# Fitting a nanobody to a surface of mixed chemistry

A binder has a chemical problem when greasy and charged side chains sit next to each other on its target. Covering the hydrophobic ones pays, but burying a charge without a partner costs. The target here, a cytosolic protein from Bacillaceae, offers just such a mixture along its strands and loops.

Target sequence: MGLKSTLIKLFGNHAETSDTPQDPALKTRYFKVNKDTAYDALYKLFQKKGYDIVAESKDHGEISANIRGKRKMFIVASVIMVQPFRTAIDLTVTVESSLPFDFGYRYRQIQNIYDELKQTLPYITD

Starting nanobody: QVQLQESGGGLVQAGGSLRLSCAASGNPVSLRKMGWYRQAPGKEREFVAAIIGFRYTKYADSVKGRFTISRDNAKNTVYLQMNSLKPEDTAVYYCASNFGEYWGQGTQVTVSS

Modelled complex:
Amino acid sequence: MGLKSTLIKLFGNHAETSDTPQDPALKTRYFKVNKDTAYDALYKLFQKKGYDIVAESKDHGEISANIRGKRKMFIVASVIMVQPFRTAIDLTVTVESSLPFDFGYRYRQIQNIYDELKQTLPYITD
Amino acid sequence: QVQLQESGGGLVQAGGSLRLSCAASGNPVSLRKMGWYRQAPGKEREFVAAIIGFRYTKYADSVKGRFTISRDNAKNTVYLQMNSLKPEDTAVYYCASNFGEYWGQGTQVTVSS
């Protein structure tokens, strides 16, 4: 059992983005806006999707929310401006169920959020 | 690039406390998700605690209530406060970012009976 398998077992009910993920679909997306603009778009998106926002701070660039549905999910989103007009939106989604085949469901939620953000924010592809 | 350096390990009697530190530098996106893992001799590395952003924390069941992860934004430092230590907590403790994409060198914690 390798390190990757151990990490999946420890965090088995979550999917997350990063700058160097093994799966390119989980790469953190960057947008050509400043932090407050990205944060406001993300906050509005969470409200539009009906998420139950549990905690939020524009100063820290952080929103966490419950995602309602037949499977309860929890999302933590981070908004990090690395340079003027270069802001990351980083996502971690957890699912209450520990069933392994739910992993694709978490991935699809991440992709859906990014697809909607790309409709309102200028996405950076480099 | 991410660089992580642990400190604060040592020898302590059962029931005692230690505070580990992880000094971090590099890509701020990678430093938003930080955690502690540990590895006892002959065993696989296991999750101890994680902090995502500034407030969301998660703990392994074996340390819940005894260990606290926190961060100091100004110092780019993540801490693990370990209270009520037990001999089974003896391990090398590793700081990690992005759930183990980057690792520190580790710091030894030894809890004597």

Every structure and outcome below is computed, and nothing has been measured. Residues are numbered sequentially along each chain, with no antibody numbering scheme. Mutations are always in the binder, and each step is built on, and compared with, the running best.

## Around the three binding loops

Step 1 is N98G in CDR3, where the asparagine only grazes target S18. With this mutation, binding is predicted to stay about the same. Glycine makes no lasting contact, and there was probably little to lose. The starting design remains the running best.

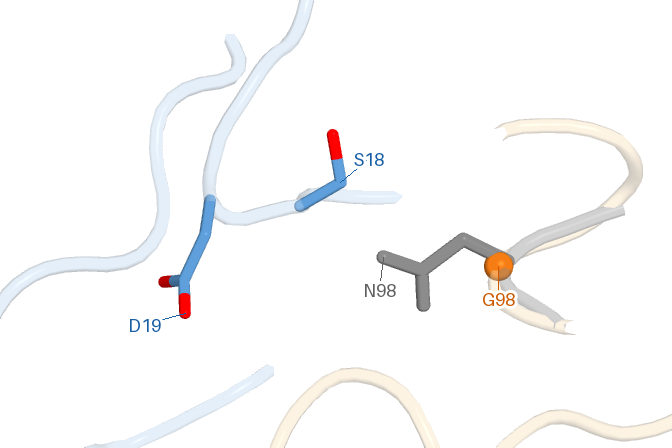
N98G near target S18 and D19, with the old side chain in gray, the new one in orange and target residues in blue. In every panel, a dashed line is a polar contact in that particular model; some don't hold up in repeat predictions, and the text doesn't count them.

Step 2 is F54Y in CDR2. The phenylalanine rests against target H60, and its backbone hydrogen-bonds to E62. The F54Y form is predicted to perform on a par with the running best. Tyrosine keeps both interactions and its hydroxyl finds no partner, so F54 stays.

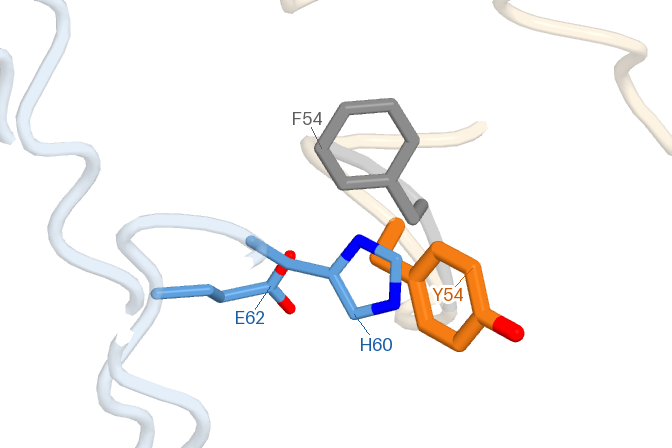
F54Y beside target H60 and E62.

Step 3 pairs P28I in CDR1 with R55S in CDR2. The proline lies against target I80, while the arginine brushes E62 and its neighbors. The predicted call is better. Isoleucine reaches target V82 as well as I80, serine hydrogen-bonds to E62, and binder R32 gains a salt bridge to E62. Extra hydrophobic cover or the tidier polar contact could be responsible, and both mutations are carried forward.

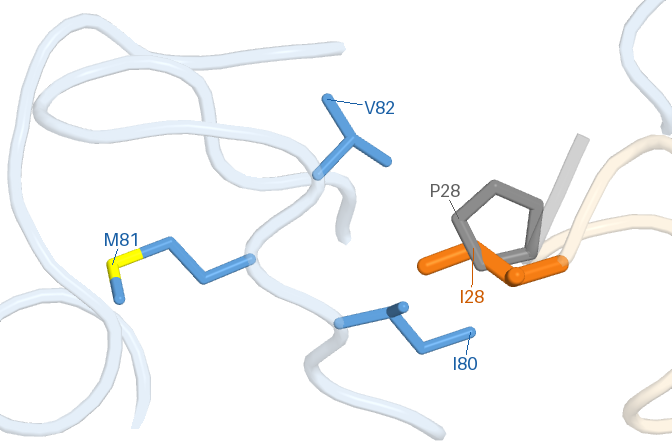
P28I with target I80, M81 and V82.

Step 4 combines R32Y in CDR1 with G100E in CDR3. Besides its salt bridge, the arginine hydrogen-bonds to target S78 and the H60 and G61 backbone, and leans on I80. The glycine hardly meets target M1. The modelled grip is greatly loosened. Tyrosine retains I80 and hydrogen-bonds to E62 but gives up the other polar links, while glutamate lands against the hydrophobic target I8. Either could be costly, and neither is kept.

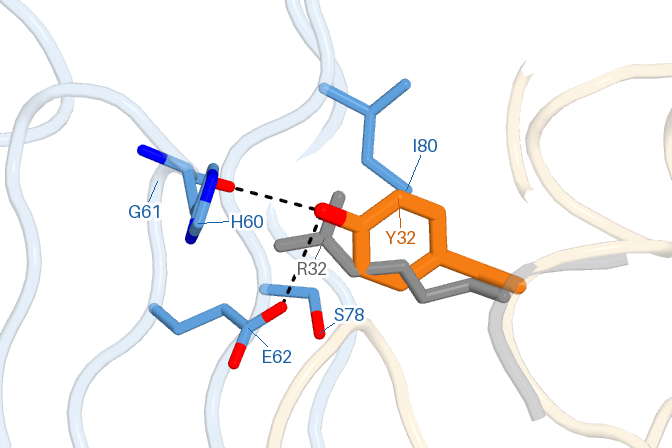
R32Y among target H60, G61, E62, S78 and I80.

## CDR2, position 32 and the strand surface

Step 5 is Y56F, at a CDR2 tyrosine that lies on target F74 and V76. The variant keeps its predicted affinity. Phenylalanine covers the same residues, suggesting that the hydroxyl matters little here. The running best is unchanged.

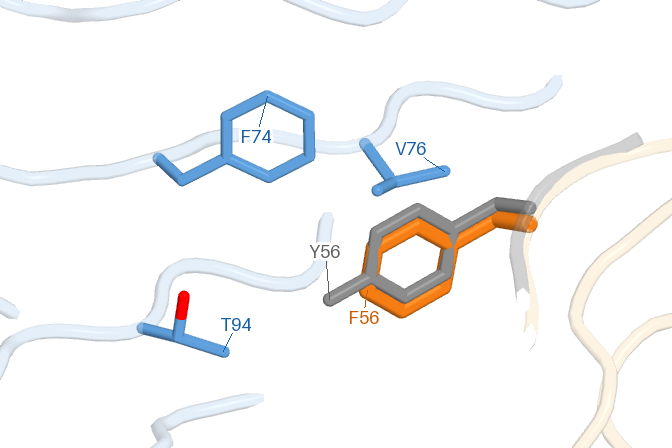
Y56F near target F74, V76 and T94.

Step 6 makes Y56H at that same tyrosine over target F74 and V76. With histidine introduced, binding is predicted to weaken. The smaller, more polar ring touches target S64 and V76 but leaves F74, and binder F54 and S55 lose contacts with E62. In this pose it apparently offers too little in exchange, so tyrosine stays.

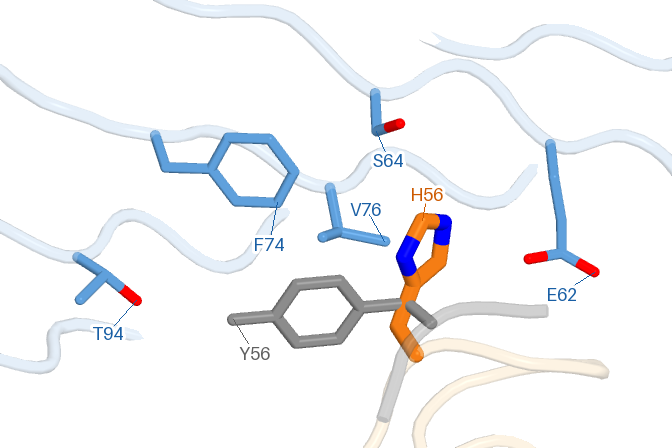
Y56H with target E62, S64, F74, V76 and T94.

Step 7 is R32N, replacing the arginine that spans the target's H60 backbone, E62, S78 and I80. This form is predicted to perform better than the running best. Asparagine keeps the S78 hydrogen bond and the I80 contact, and adds a hydrogen bond to target D90. Next door, binder K33 gains contacts with target E16 and the L91 backbone. A short amide seems to fit well enough to outweigh the lost salt bridge, and R32N is carried forward.

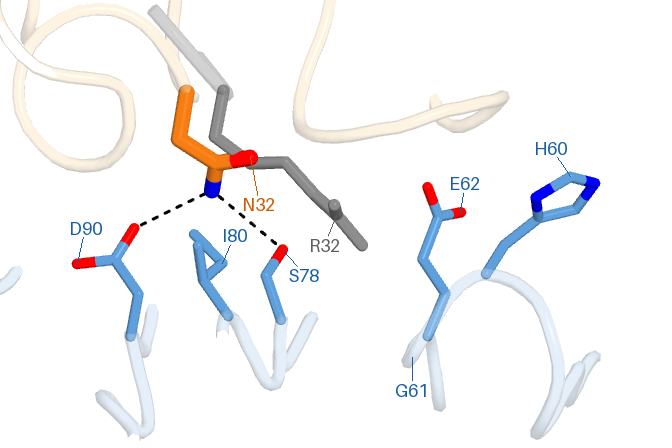
R32N among target H60, G61, E62, S78, I80 and D90.

Step 8 combines Y56H with K58G, also in CDR2. The tyrosine still covers target F74 and V76, and the lysine just skims T94. The predicted call is better, and both are kept. The pose shifts, with histidine now hydrogen-bonding to target E62 and S64 and nestling against T6, I8 and V76. Binder framework residue F47 picks up target L10.

Histidine alone was unfavorable in step 6, so context matters. Removing the lysine may make room for the target's N-terminal stretch, but N32 has also arrived since then, and K58G is never tried alone.

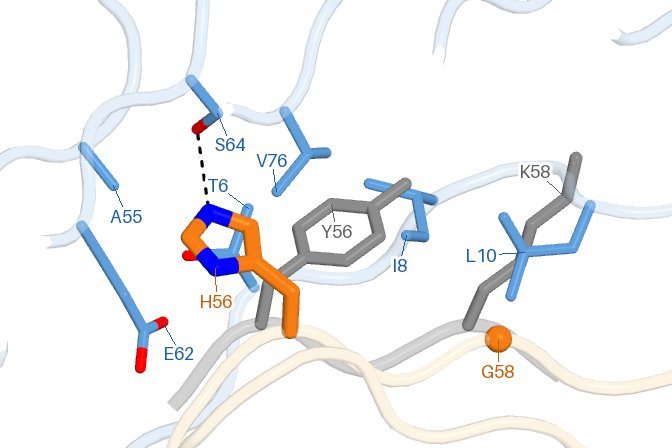
Y56H and K58G with target T6, I8, L10, A55, E62, S64 and V76.

Step 9 is I52T in CDR2, where isoleucine sits among target I8, V76 and T92. The computed grip is loosened sharply. Threonine loses that packing and only grazes E62, the pose moves, and binder F54 and H56 lose contacts with E62. This spot probably needs hydrophobic bulk that a smaller, polar residue cannot supply, so I52 stays.

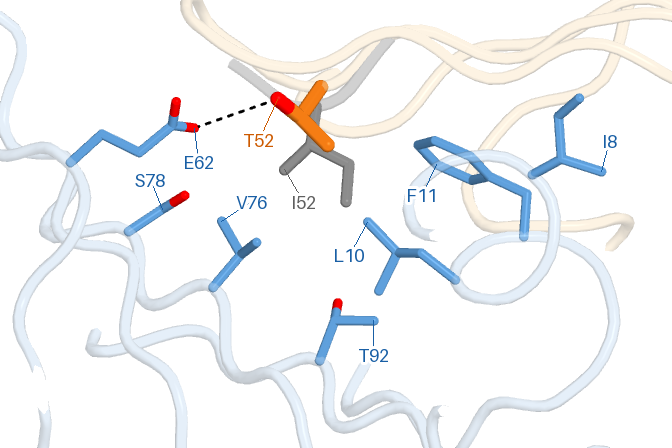
I52T with target I8, L10, F11, E62, V76, S78 and T92.

## CDR3 and the patch around target E16

Step 10 joins N98K and F99H. The asparagine lightly touches target E16 through S18, and the phenylalanine lies against L10, H14, E16 and T92. The variant loses a great deal of predicted affinity and is dropped. In a shifted pose, lysine hydrogen-bonds to the target T17 backbone and histidine to E16, but position 99 lets go of L10, H14 and T92. The new polar bonds apparently fail to repay the lost packing, though either mutation may contribute.

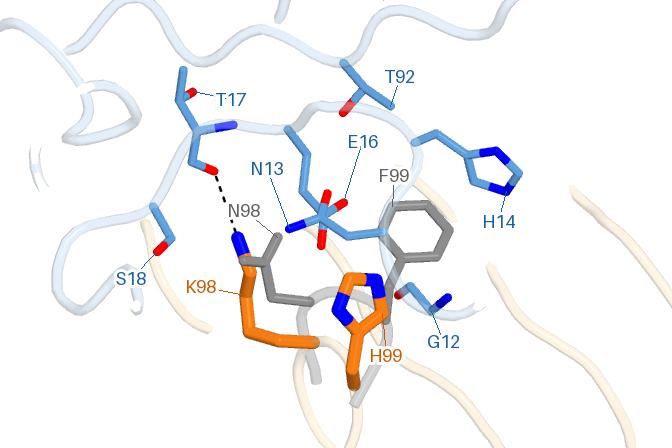
N98K and F99H near target G12, N13, H14, E16, T17, S18 and T92.

Step 11 changes only that phenylalanine, with F99M. With methionine in its place, binding is predicted to weaken. The side chain still meets target L10, H14 and E16 but misses T92. Hydrophobic character alone seems insufficient without the broad ring, and F99 stays.

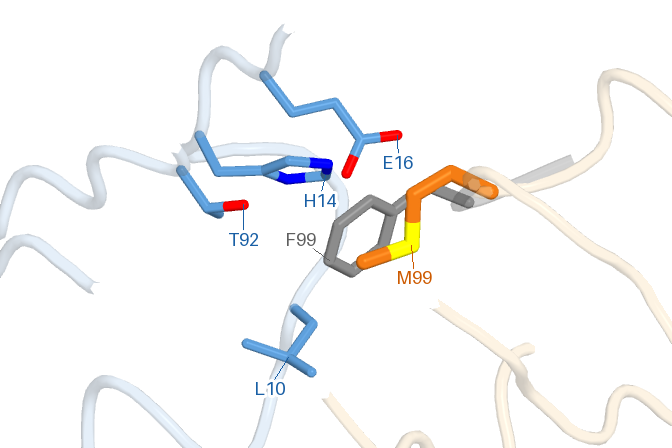
F99M with target L10, H14, E16 and T92.

## Positions 55 and 30 and the surrounding loops

Step 12 pairs S30Y in CDR1 with S55E. Binder S30 grazes target D19, while S55 hydrogen-bonds to E62 and, backbone to backbone, to T6. This form is predicted to perform worse than the running best and is set aside. Tyrosine leans on D19, but binder V29 loses that contact. Glutamate keeps the T6 link and hydrogen-bonds to target H60, yet brings negative charge alongside E62, a plausible though unisolated cost.

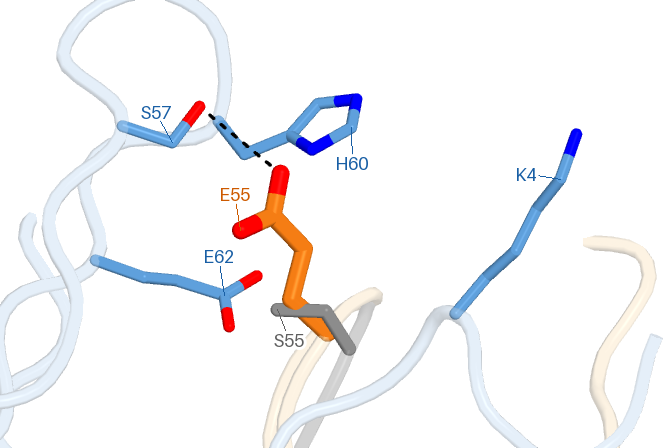
S55E near target K4, S57, H60 and E62.

Step 13 combines A50V and S55A, both in CDR2. Binder A50 touches target L10, and the serine bonds to T6 and E62. The predicted call is no difference, so the running best stands. Valine keeps L10, while alanine touches target L3 and uses its backbone to bond with T6 and E62. The serine hydroxyl therefore looks dispensable, at least in this pairing.

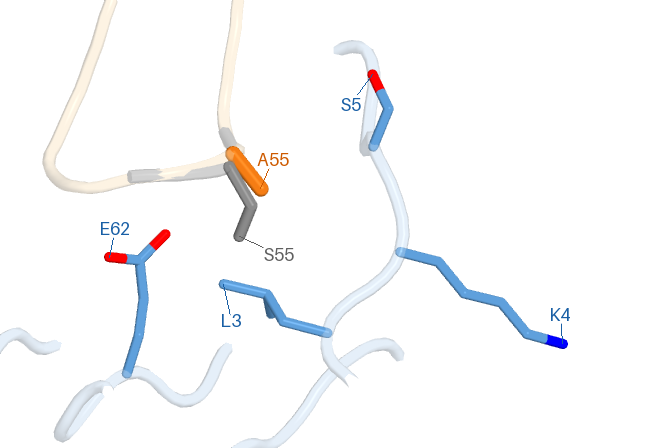
S55A with target L3, K4, S5 and E62.

Step 14 brings S30G and A50D, at the serine skimming target D19 and the alanine against L10. The modelled grip is much looser, and the pair is discarded. The glycine backbone bonds to target D90, but the pose moves and binder N32 loses I80 and D90. Aspartate holds no stable contact. A charge facing leucine is the likelier culprit, although glycine's flexibility may contribute.

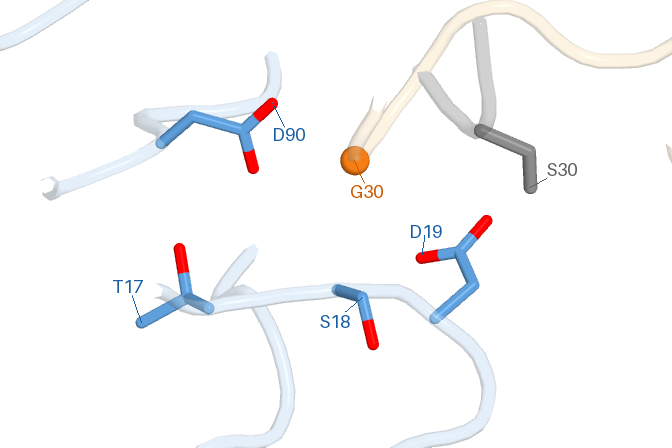
S30G near target T17, S18, D19 and D90.

Step 15 combines S30A, again near target D19, with F99Y at the ring touching L10, H14, E16 and T92. The variant loses predicted affinity and is not kept. Alanine makes no lasting contact, and tyrosine holds H14 and E16 but loses L10 and T92. The hydroxyl may displace the ring, which would fit the loss of T92 with every replacement of F99, though S30A is not ruled out.

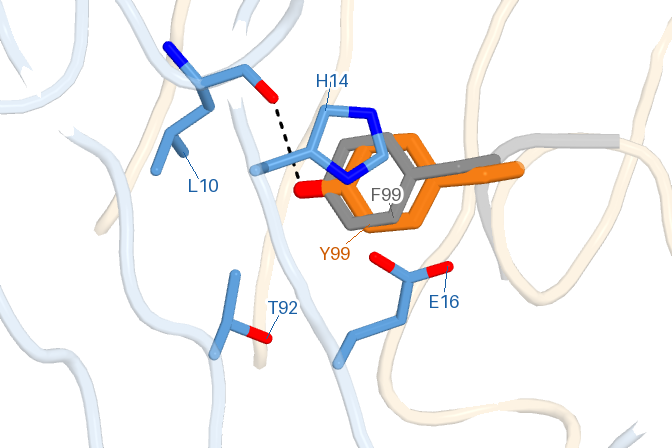
F99Y with target L10, H14, E16 and T92.

Step 16 is S55D, replacing the serine bonded to target T6 and E62. With this mutation, binding is predicted to weaken greatly. Aspartate puts its negative charge close to E62, both hydrogen bonds vanish, and binder I52 and F54 lose some packing. Repulsion is the likely cause, and serine stays.

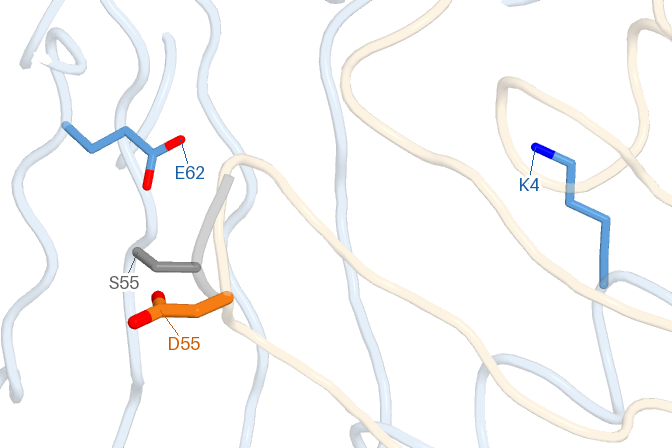
S55D near target K4 and E62.

Step 17 pairs S55R, at that same serine, with N98G, at the asparagine skimming target E16 through S18. This form is predicted to perform worse than the running best and is dropped. Arginine scarcely meets E62 despite its opposite charge, the T6 link disappears and the pose shifts. Glycine only brushes E16. Since N98G made little difference on the starting design, the arginine's bulk is the stronger suspect.

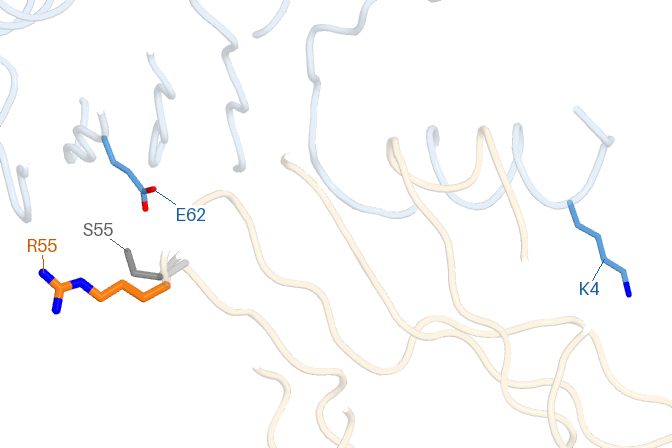
S55R near target K4 and E62.

Step 18 combines V29D and N32T in CDR1. The valine fits among target D19, T28, Y30 and I80, while the asparagine bonds to S78 and D90 and touches I80. The predicted call is far worse, and neither is kept. The complex cannot be placed reliably, so no new contacts can explain the result. Aspartate would plausibly be unwelcome near D19 and I80, and threonine may be too short to replace the amide.

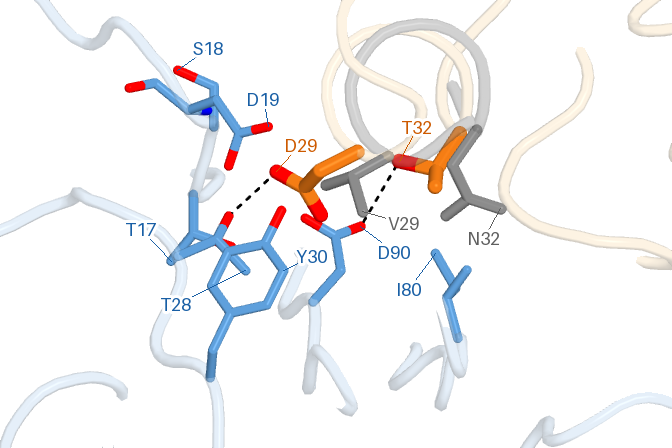
V29D and N32T with target T17, S18, D19, T28, Y30, I80 and D90.

## What this target wants from a binder

The overall best is the design from step 8, carrying P28I, R32N, R55S, Y56H and K58G. It is predicted to bind far better than the start, with a confidently modelled interface.

Final sequence: QVQLQESGGGLVQAGGSLRLSCAASGNIVSLNKMGWYRQAPGKEREFVAAIIGFSHTGYADSVKGRFTISRDNAKNTVYLQMNSLKPEDTAVYYCASNFGEYWGQGTQVTVSS

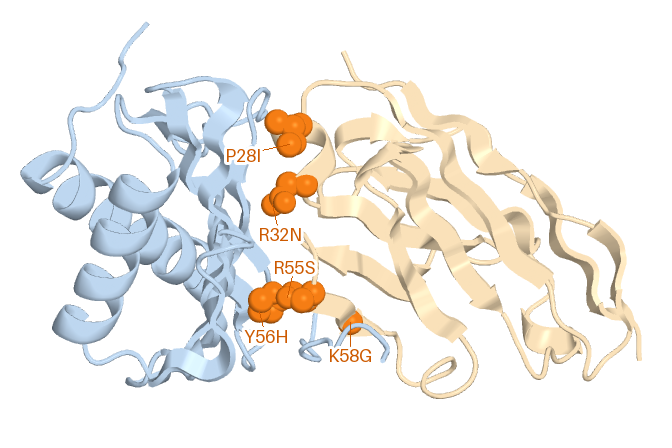
The whole final complex, with the target in pale blue, the binder in pale orange and side chains that differ from the start as orange spheres.

The predictions favor hydrophobic anchors on the binder: isoleucine at 52 against target I8, V76 and T92, and phenylalanine at 99 across L10, H14, E16 and T92. Binder I28 and V29 cover target I80, F47 and A50 meet L10, and phenylalanine or tyrosine at 54 can rest on H60.

Between these anchors, they favor well-placed polar groups. Binder N32 bonds to target S78 and D90, K33 forms a salt bridge with D90, and E101 and Y102 bond to T20. Histidine at 56 suits target E62 and S64 in the design that also has N32 and G58. Position 55 does best small and uncharged, with its backbone and that of binder T57 pairing with the target around T6 and I8.

The predictions disfavor a smaller polar residue at 52, any tested replacement of F99, and above all a negative charge at 55 beside target E62. With less certainty, because the mutations came in pairs, they also warn against arginine at 55 and aspartate at 29 or 50.